The surface this antibody Fv covers is a patch of helices and adjoining loops on an ethanolamine utilization protein from Eubacteriales. All structures and outcomes here are computed predictions, untested by experiment.

Target sequence: MDLEERDGALVITRLPVEQMGALALGLALSDQEAQVLRALLEGRKVKVLETGLEYKEYRKTAPLGVYQKFTSLERELREMGVCVVRNRHW

Starting Fv: VH: QVQLVQSGAEVKKPGASVKVSCKAFGYTFTSYVIHWVRQAPGQGLEWVGWIGIKNPNTKYAQKFQGRVTMTRDTSISTAYMELSRLRSDDTAVYYCAREDDEDDQEYNSVWGQGTMVTVSS VL: DIQMTQSPSSVSASVGDRVTIACRASQDVIDPVNWYQQRPGKAPQLLIYAADMLASGVPSRFSGSGSGTDFTLTINSLQPEDFATYYCQQRLWIFETFGGGTKLEIK

In silico complex, binder last:
């Protein structure tokens, strides 16, 4: 996972598939997940670049059920307060 | 100029098959996904499926599973859609469309002219 | 499963009018919708991608907005060539990737 600070927000610039599930479940399996989850708990703005969502690279190759698992995880992250932003607005 | 040129109109009887071609011009054919979309007379657009060209993966709408096959021939920059066991409600204009991608947002910017397939007795 | 509802199904308007067309999803659509125009007897043409980005060559009287479940296409100051059918497109794993369409007719 790659993290940056910008304008008071914590920005996830790359979110690997193995870390996305942990975040969505509220699990801190590394210091990076802990940092993101703490930022959310503190009410800080947390953003992720749409192009940083690794699972989207597999849209044309993954079985439907696997891909839908990850779209559900993205929806959960949005409900937790993570703002998905497009690169052209970054 | 980027262009998709489709094969001509077809008249078929129920139970037959049809194979529509879509030839690409003016771009690297293997770099883009091709969609197939149909439109029955007076009706809306209906997605049939897509085919990846470099790796020929396919996805089909559920209603067409088992009846549609999408293929391509990279040597002549041509995509194909074959629909089998035709019935009268398969009468439609069939479009091919190239999928463009910008920042993981996908859209269909280039469309073929359409191929009318008429299924009647 | 995500249901896409496009409204209205048709609208009558005059040249110079402002028209708004809606596309609604039954749940959050992860990717923003695209909008297409289809003139009678023609192939569809891309108008807007990513909810709000004008495609190349599309006049500035067209605009798009929305996120999550609610998306709109707005046409300011209708022109004669704008009388066509408009489709929204969603690209998740659902069996219908297009809305039902909105036919814009001259009054």
């Amino acid at each position: 996972m790659d993290l940056e600070e910008r304008d008071g927000a914590l920005v996830i610039t790359r979110l690997p598939v193995e870390q996305m599930g942990a975040l969505a479940l509220g699990l801190a399996l590394s210091d990076q997940e802990a940092q993101v989850l703490r930022a959310l708990l503190e009410g800080r703005k947390v953003k992720v670049l749409e192009t940083g969502l690794e699972y989207k690279e597999y849209r044309k190759t993954a079985p439907l059920g696997v891909y839908q698992k990850f779209t559900s995880l993205e929806r959960e992250l949005r409900e937790m307060g993570v703002c998905v932003v497009r690169n052209r607005h970054w | 100029q980027v262009q998709l040129v489709q094969s001509g109109a077809e008249v078929k009887k129920p139970g037959a098959s049809v194979k529509v071609s879509c030839k690409a011009f003016g771009y690297t054919f293997t770099s883009y996904v091709i969609h197939w979309v149909r439109q029955a007379p007076g009706q809306g657009l209906e997605w049939v499926g897509w085919i990846g060209i470099k790796n020929p993966n396919t996805k089909y709408a559920q209603k067409f599973q088992g009846r549609v096959t999408m293929t391509r021939d990279t040597s002549i920059s041509t995509a194909y859609m074959e629909l089998s066991r035709l019935r009268s409600d398969d009468t439609a204009v069939y479009y091919c469309a190239r999928e463009d991608d910008e920042d993981d947002q996908e859209y269909n910017s280039v469309w073929g002219q359409g191929t009318m397939v008429t299924v009647s007795s | 499963d995500i249901q896409m509802t496009q409204s209205p199904s048709s609208v009558s308007a005059s040249v110079g009018d402002r028209v708004t067309i809606a596309c609604r999803a039954s749940q959050d659509v992860i990717d923003p919708v695209n909008w297409y125009q289809q003139r009678p007897g023609k192939a569809p043409q891309l108008l807007i991608y990513a909810a709000d980005m004008l495609a190349s060559g599309v006049p500035s009287r067209f605009s798009g907005s929305g996120s999550g479940t609610d998306f709109t296409l707005t046409i300011n100051s209708l022109q004669p060539e704008d009388f066509a059918t408009y489709y929204c497109q969603q690209r998740l794993w659902i069996f219908e990737t297009f809305g039902g369409g909105t036919k814009l007719e001259i009054k």

Numbering is sequential along each chain. Binder residues are marked heavy or light, and unmarked residues belong to the target. Each trial changes the parent sequence, meaning the best design so far.

Trial 1 is heavy K59W, at a CDR-H2 lysine that grazes A62, P63 and L64. The variant is predicted to associate less readily than the parent sequence and is dropped. It has no reliable pose; the indole may be too bulky for this edge of the interface.

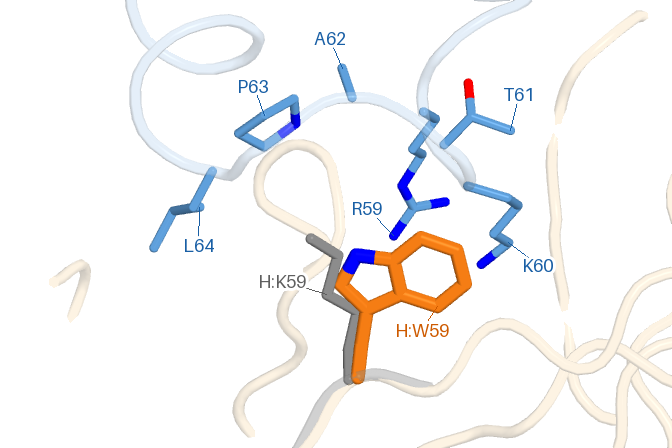
Heavy K59W overlaid on the parent pose, with the old side chain gray, the new one orange and target residues, including A62, P63 and L64, blue. Throughout, dashed lines are the polar contacts of just the one model drawn; the text goes by what most predictions agree on, which may be fewer bonds.

Trial 2 is light M53D, in CDR-L2, where the methionine rests against R88. The variant is modelled to bind about as strongly as the parent sequence, which stays. The aspartate forms a salt bridge with R86, but the packing on R88 goes, as does that of light P32 on R86. Gain and loss plausibly cancel.

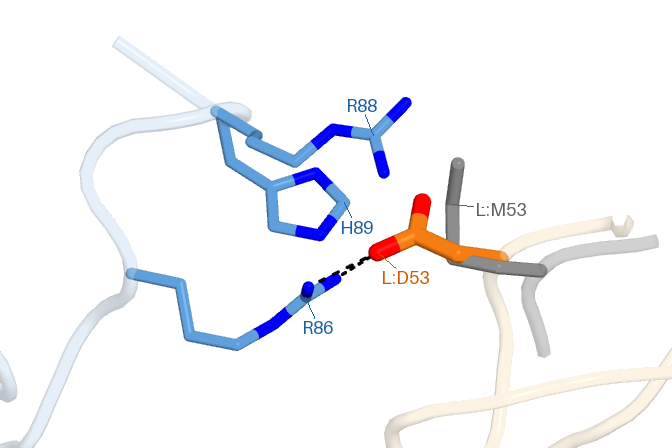
Light M53D with target R86, R88 and H89.

Trial 3 is light R91S. This CDR-L3 arginine hydrogen-bonds to R59 through its backbone, while the two positive side chains sit close together. The predicted effect on binding is unfavorable, and the change is dropped. No dependable pose emerges. Serine removes the repulsion but may be too small to support the loop against R59.

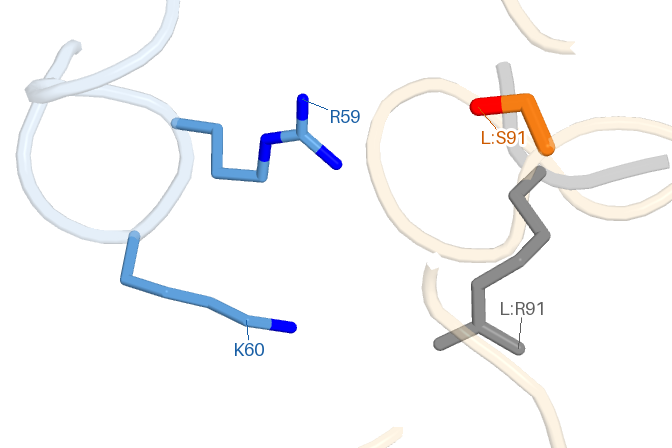
Light R91S with target R59 and K60.

Trial 4 combines heavy D103R/E106R with light D28R. In CDR-H3, heavy D103 brushes T51 and N87, and heavy E106 pairs with R59. In CDR-L1, light D28 pairs with R78 and meets R75 through packing and a backbone hydrogen bond. Predicted association is weaker, so the parent sequence stands. The variant cannot be placed with confidence. Swapping acids for arginines near a basic surface probably brings repulsion, though no single change can be blamed.

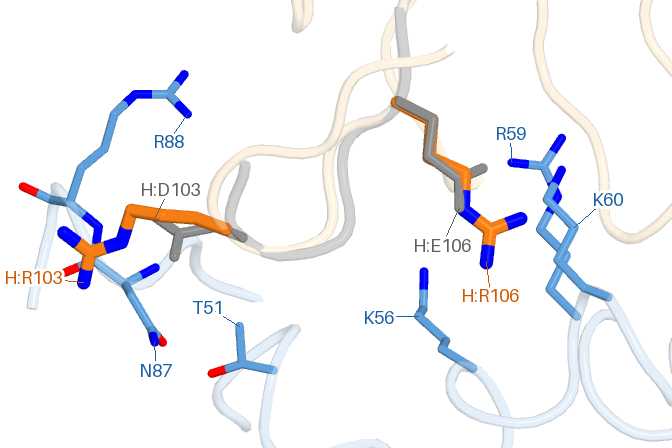
Heavy D103R/E106R overlaid on the parent pose, near target T51, R59 and N87.

Trial 5 is light V29S/R91L/L92F. Light V29 and light L92 make only glancing contact with R78 and T71 respectively, and light R91 lies beside R59. The variant is predicted to bind more strongly and becomes the parent sequence. Light L91 packs against R59 and light F92 against L64 and Q68, while light S29 has no lasting contact. Light W93 gains packing on P63 and hydrogen bonds to the backbones of R59 and A62. Heavy N57 loses its hydrogen bond to the K60 backbone, and light D28 its salt bridge to R78. Trading repulsion for nonpolar packing may explain the gain, but the credit belongs to the changes as a set.

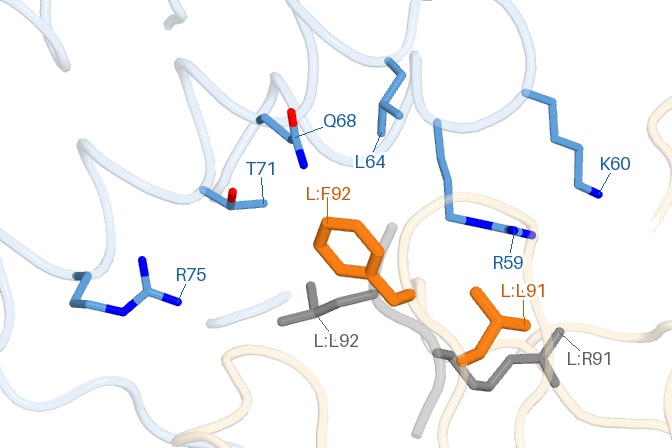
Light R91L/L92F with target R59, L64, Q68 and T71.

Trial 6 is light D31Y, at a CDR-L1 aspartate salt-bridged to K56. The computed effect on binding is strongly unfavorable, and the aspartate stays. There is no trustworthy pose, but tyrosine cannot supply the charge and may also crowd the site.

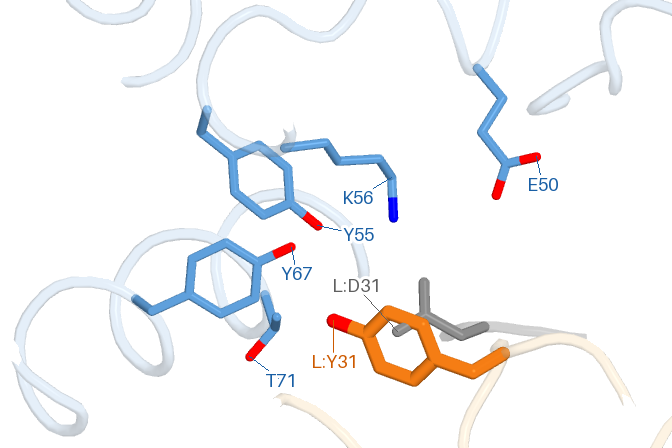
Light D31Y with target E50, K56 and Y67.

Trial 7 is light I30Q, where the isoleucine lies along a helix at E74, R75 and R78. The variant is expected to associate far less readily than the parent sequence and is set aside. Its placement is uncertain. A flexible, polar glutamine is probably a poor match for the aliphatic stems of these charged residues.

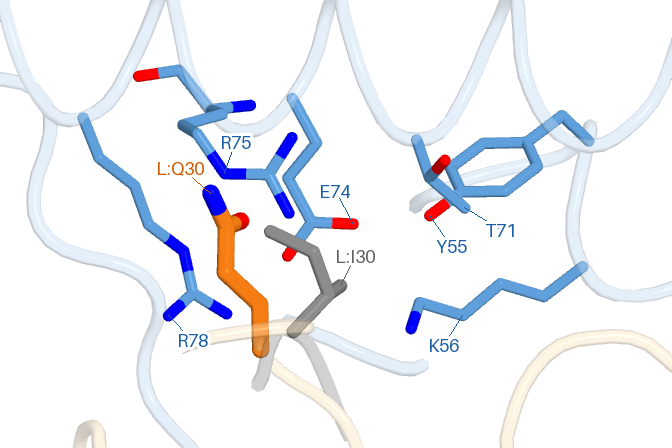
Light I30Q overlaid on the parent pose, near target E74, R75 and R78.

Trial 8 is light W93D. The tryptophan contacts R59, P63, L64 and Y67 and hydrogen-bonds to the backbones of R59 and A62. Modelled binding is far weaker, so the parent sequence is kept. No convincing pose results. Even with R59 nearby, a small acid seemingly cannot replace the broad ring and its hydrogen-bond donor.

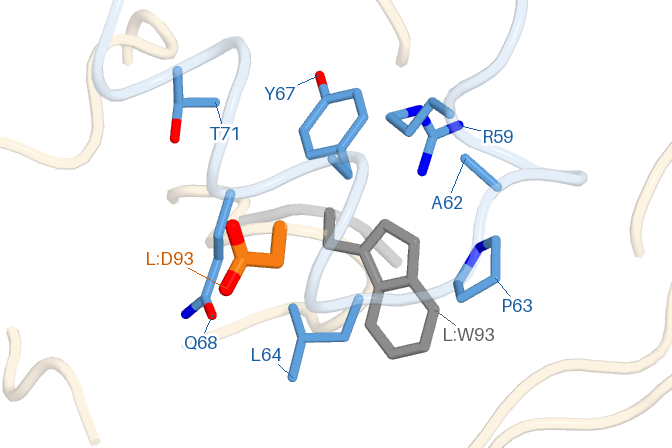
Light W93D overlaid on the parent pose, near target R59, P63, L64 and Y67.

Trial 9 is light I30V, again at the isoleucine against E74, R75 and R78. The predicted effect on binding is about neutral, and isoleucine is retained. Valine touches the same residues plus T71, and its backbone hydrogen-bonds to R78. A slightly smaller branched, nonpolar side chain appears to do the same job.

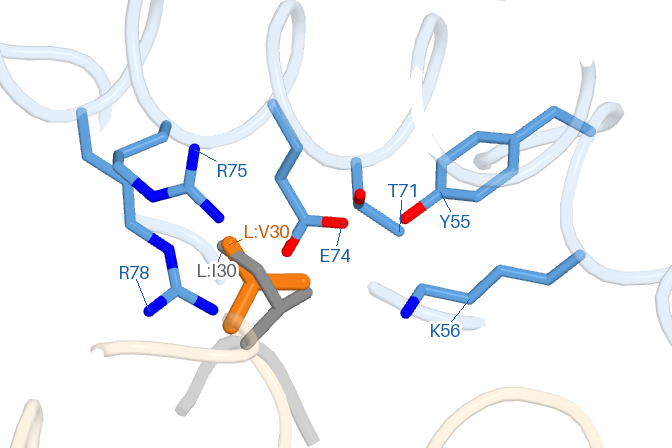
Light I30V with target T71, E74, R75 and R78.

Trial 10 is heavy E106D, at the glutamate that leans on R59 and forms a salt bridge with it. The variant is predicted to associate about as readily as the parent sequence and is not adopted. Aspartate keeps both interactions, suggesting that charge matters more here than length.

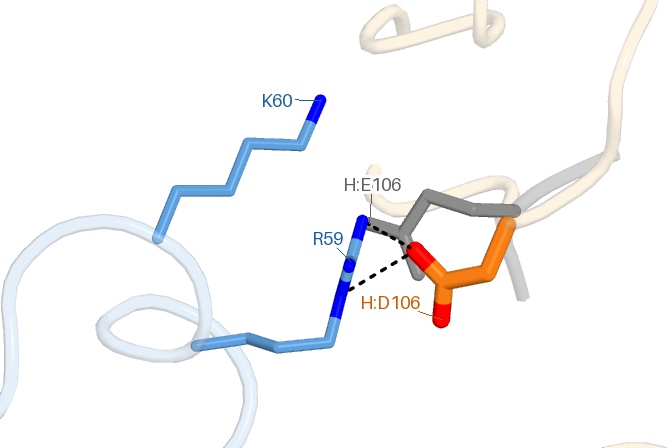
Heavy E106D with target R59 and K60.

Trial 11 is light M53D on the current parent sequence, where the methionine has no persistent target contact. The variant is computed to bind more strongly and is carried forward. The aspartate forms salt bridges with R86 and R88 and lies against R88. Light D52 also gains a salt bridge to R86, and light D31 a hydrogen bond to Y67. The same change is neutral in trial 2; the difference may be that it now reaches both arginines and gives up no methionine packing.

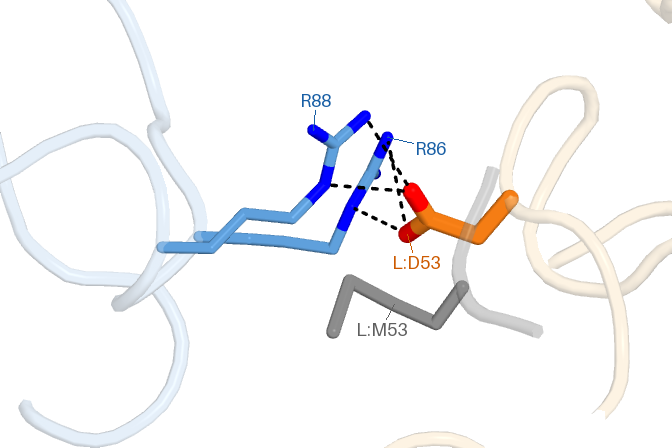
Light M53D with target R86 and R88.

Trial 12 is light I30S, with the isoleucine now covering T71, E74, R75 and R78. The predicted effect on binding is strongly unfavorable, and the change is discarded. Serine hydrogen-bonds to R78 but packs only against E74. Elsewhere, light D28 regains its salt bridge to R78 and light I94 meets K60, while heavy E99 loses its bridge to R59. The new contacts apparently cannot make up for the lost nonpolar cover and ion pair.

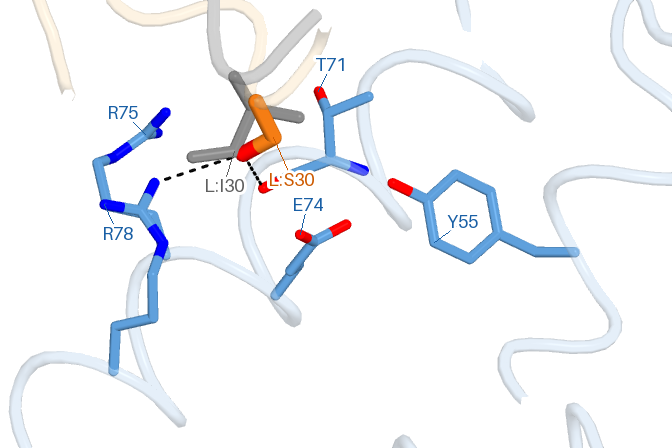
Light I30S with target T71, E74, R75 and R78.

Trial 13 is heavy Q105D, at a CDR-H3 glutamine that hydrogen-bonds to E50 and rests on R86. The variant is modelled to associate more readily and becomes the parent sequence. The aspartate forms a salt bridge with R88, although it sits near the negative E50. Heavy E102 gains packing and a backbone hydrogen bond with R88, heavy D103 settles against N87, and light A50 loses its packing on R86. The added contacts around R88 likely outweigh the repulsion.

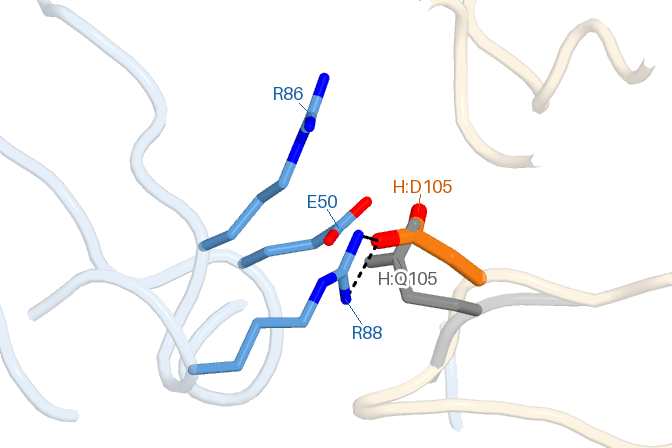
Heavy Q105D with target E50, R86 and R88.

Trial 14 is light I30W, at the isoleucine that still spans T71, E74, R75 and R78. The variant is predicted to bind far less strongly than the parent sequence and is dropped. It yields no reliable pose. Tryptophan is largely nonpolar but probably too big for the space against this helix.

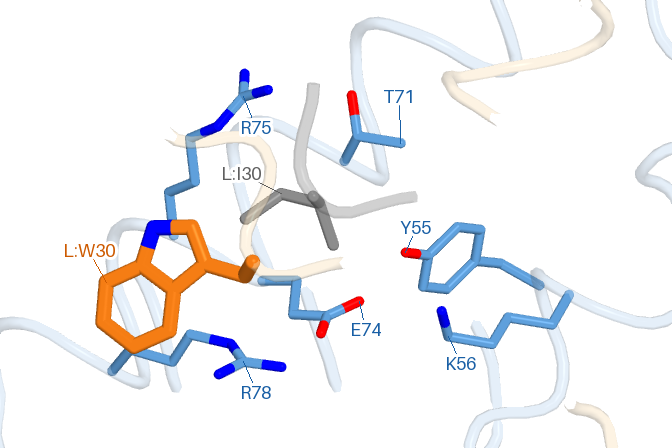
Light I30W with target T71, E74, R75 and R78.

Trial 15 is heavy E99R, at a CDR-H3 glutamate bridging R59 and K60. The computed effect on binding is strongly unfavorable, and the glutamate stays. The arginine finds no stable partner on the target. Heavy E102 and heavy D103 lose their hydrogen bonds with R88, and light D31 comes near the like charge of E50, although heavy D105 gains a salt bridge to R86 and light Y49 a hydrogen bond to R88. Reversing the charge probably unsettles CDR-H3 beyond the broken ion pairs.

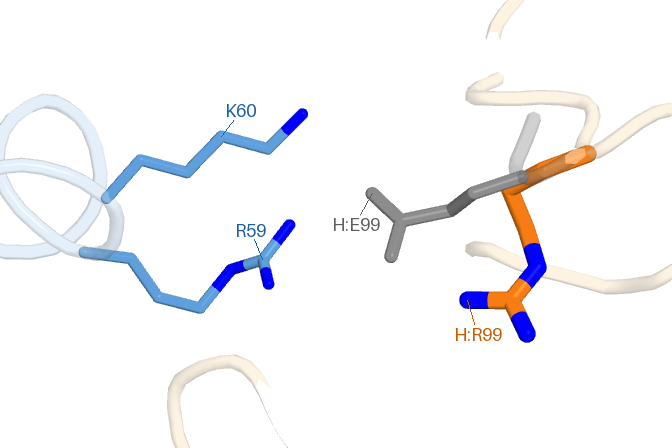
Heavy E99R with target R59 and K60.

The best design overall is the trial 13 variant, carrying heavy Q105D and light V29S/M53D/R91L/L92F. It ranks far above the start in predicted binding, and its interface is modelled with moderate confidence.

Final Fv: VH: QVQLVQSGAEVKKPGASVKVSCKAFGYTFTSYVIHWVRQAPGQGLEWVGWIGIKNPNTKYAQKFQGRVTMTRDTSISTAYMELSRLRSDDTAVYYCAREDDEDDDEYNSVWGQGTMVTVSS VL: DIQMTQSPSSVSASVGDRVTIACRASQDSIDPVNWYQQRPGKAPQLLIYAADDLASGVPSRFSGSGSGTDFTLTINSLQPEDFATYYCQQLFWIFETFGGGTKLEIK

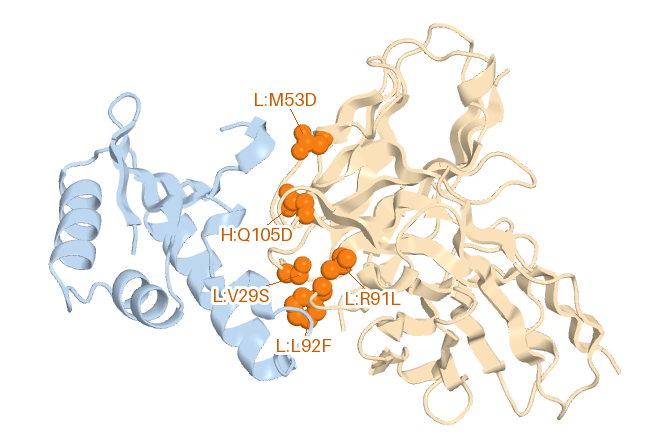
The final complex, with the target pale blue, the binder pale orange and the side chains that differ from the start as orange spheres.

Against this target, the predictions favor acids facing the basic residues: heavy E99 at R59 and K60, glutamate or aspartate at heavy 106 beside R59, and light D31 near K56. Around R86 and R88 they favor heavy D105 and light D53, the latter depending on the surrounding sequence. They also favor well-fitted packing, with tryptophan at light 93 against the stretch from R59 to Y67, and isoleucine or valine at light 30 along the helix from T71 to R78. Light L91 and light F92 are supported only as a set with light S29. The predictions argue against turning interface acids into arginines, putting polar or oversized side chains at light 30, and introducing tyrosine at light 31, serine at light 91, aspartate at light 93 or tryptophan at heavy 59.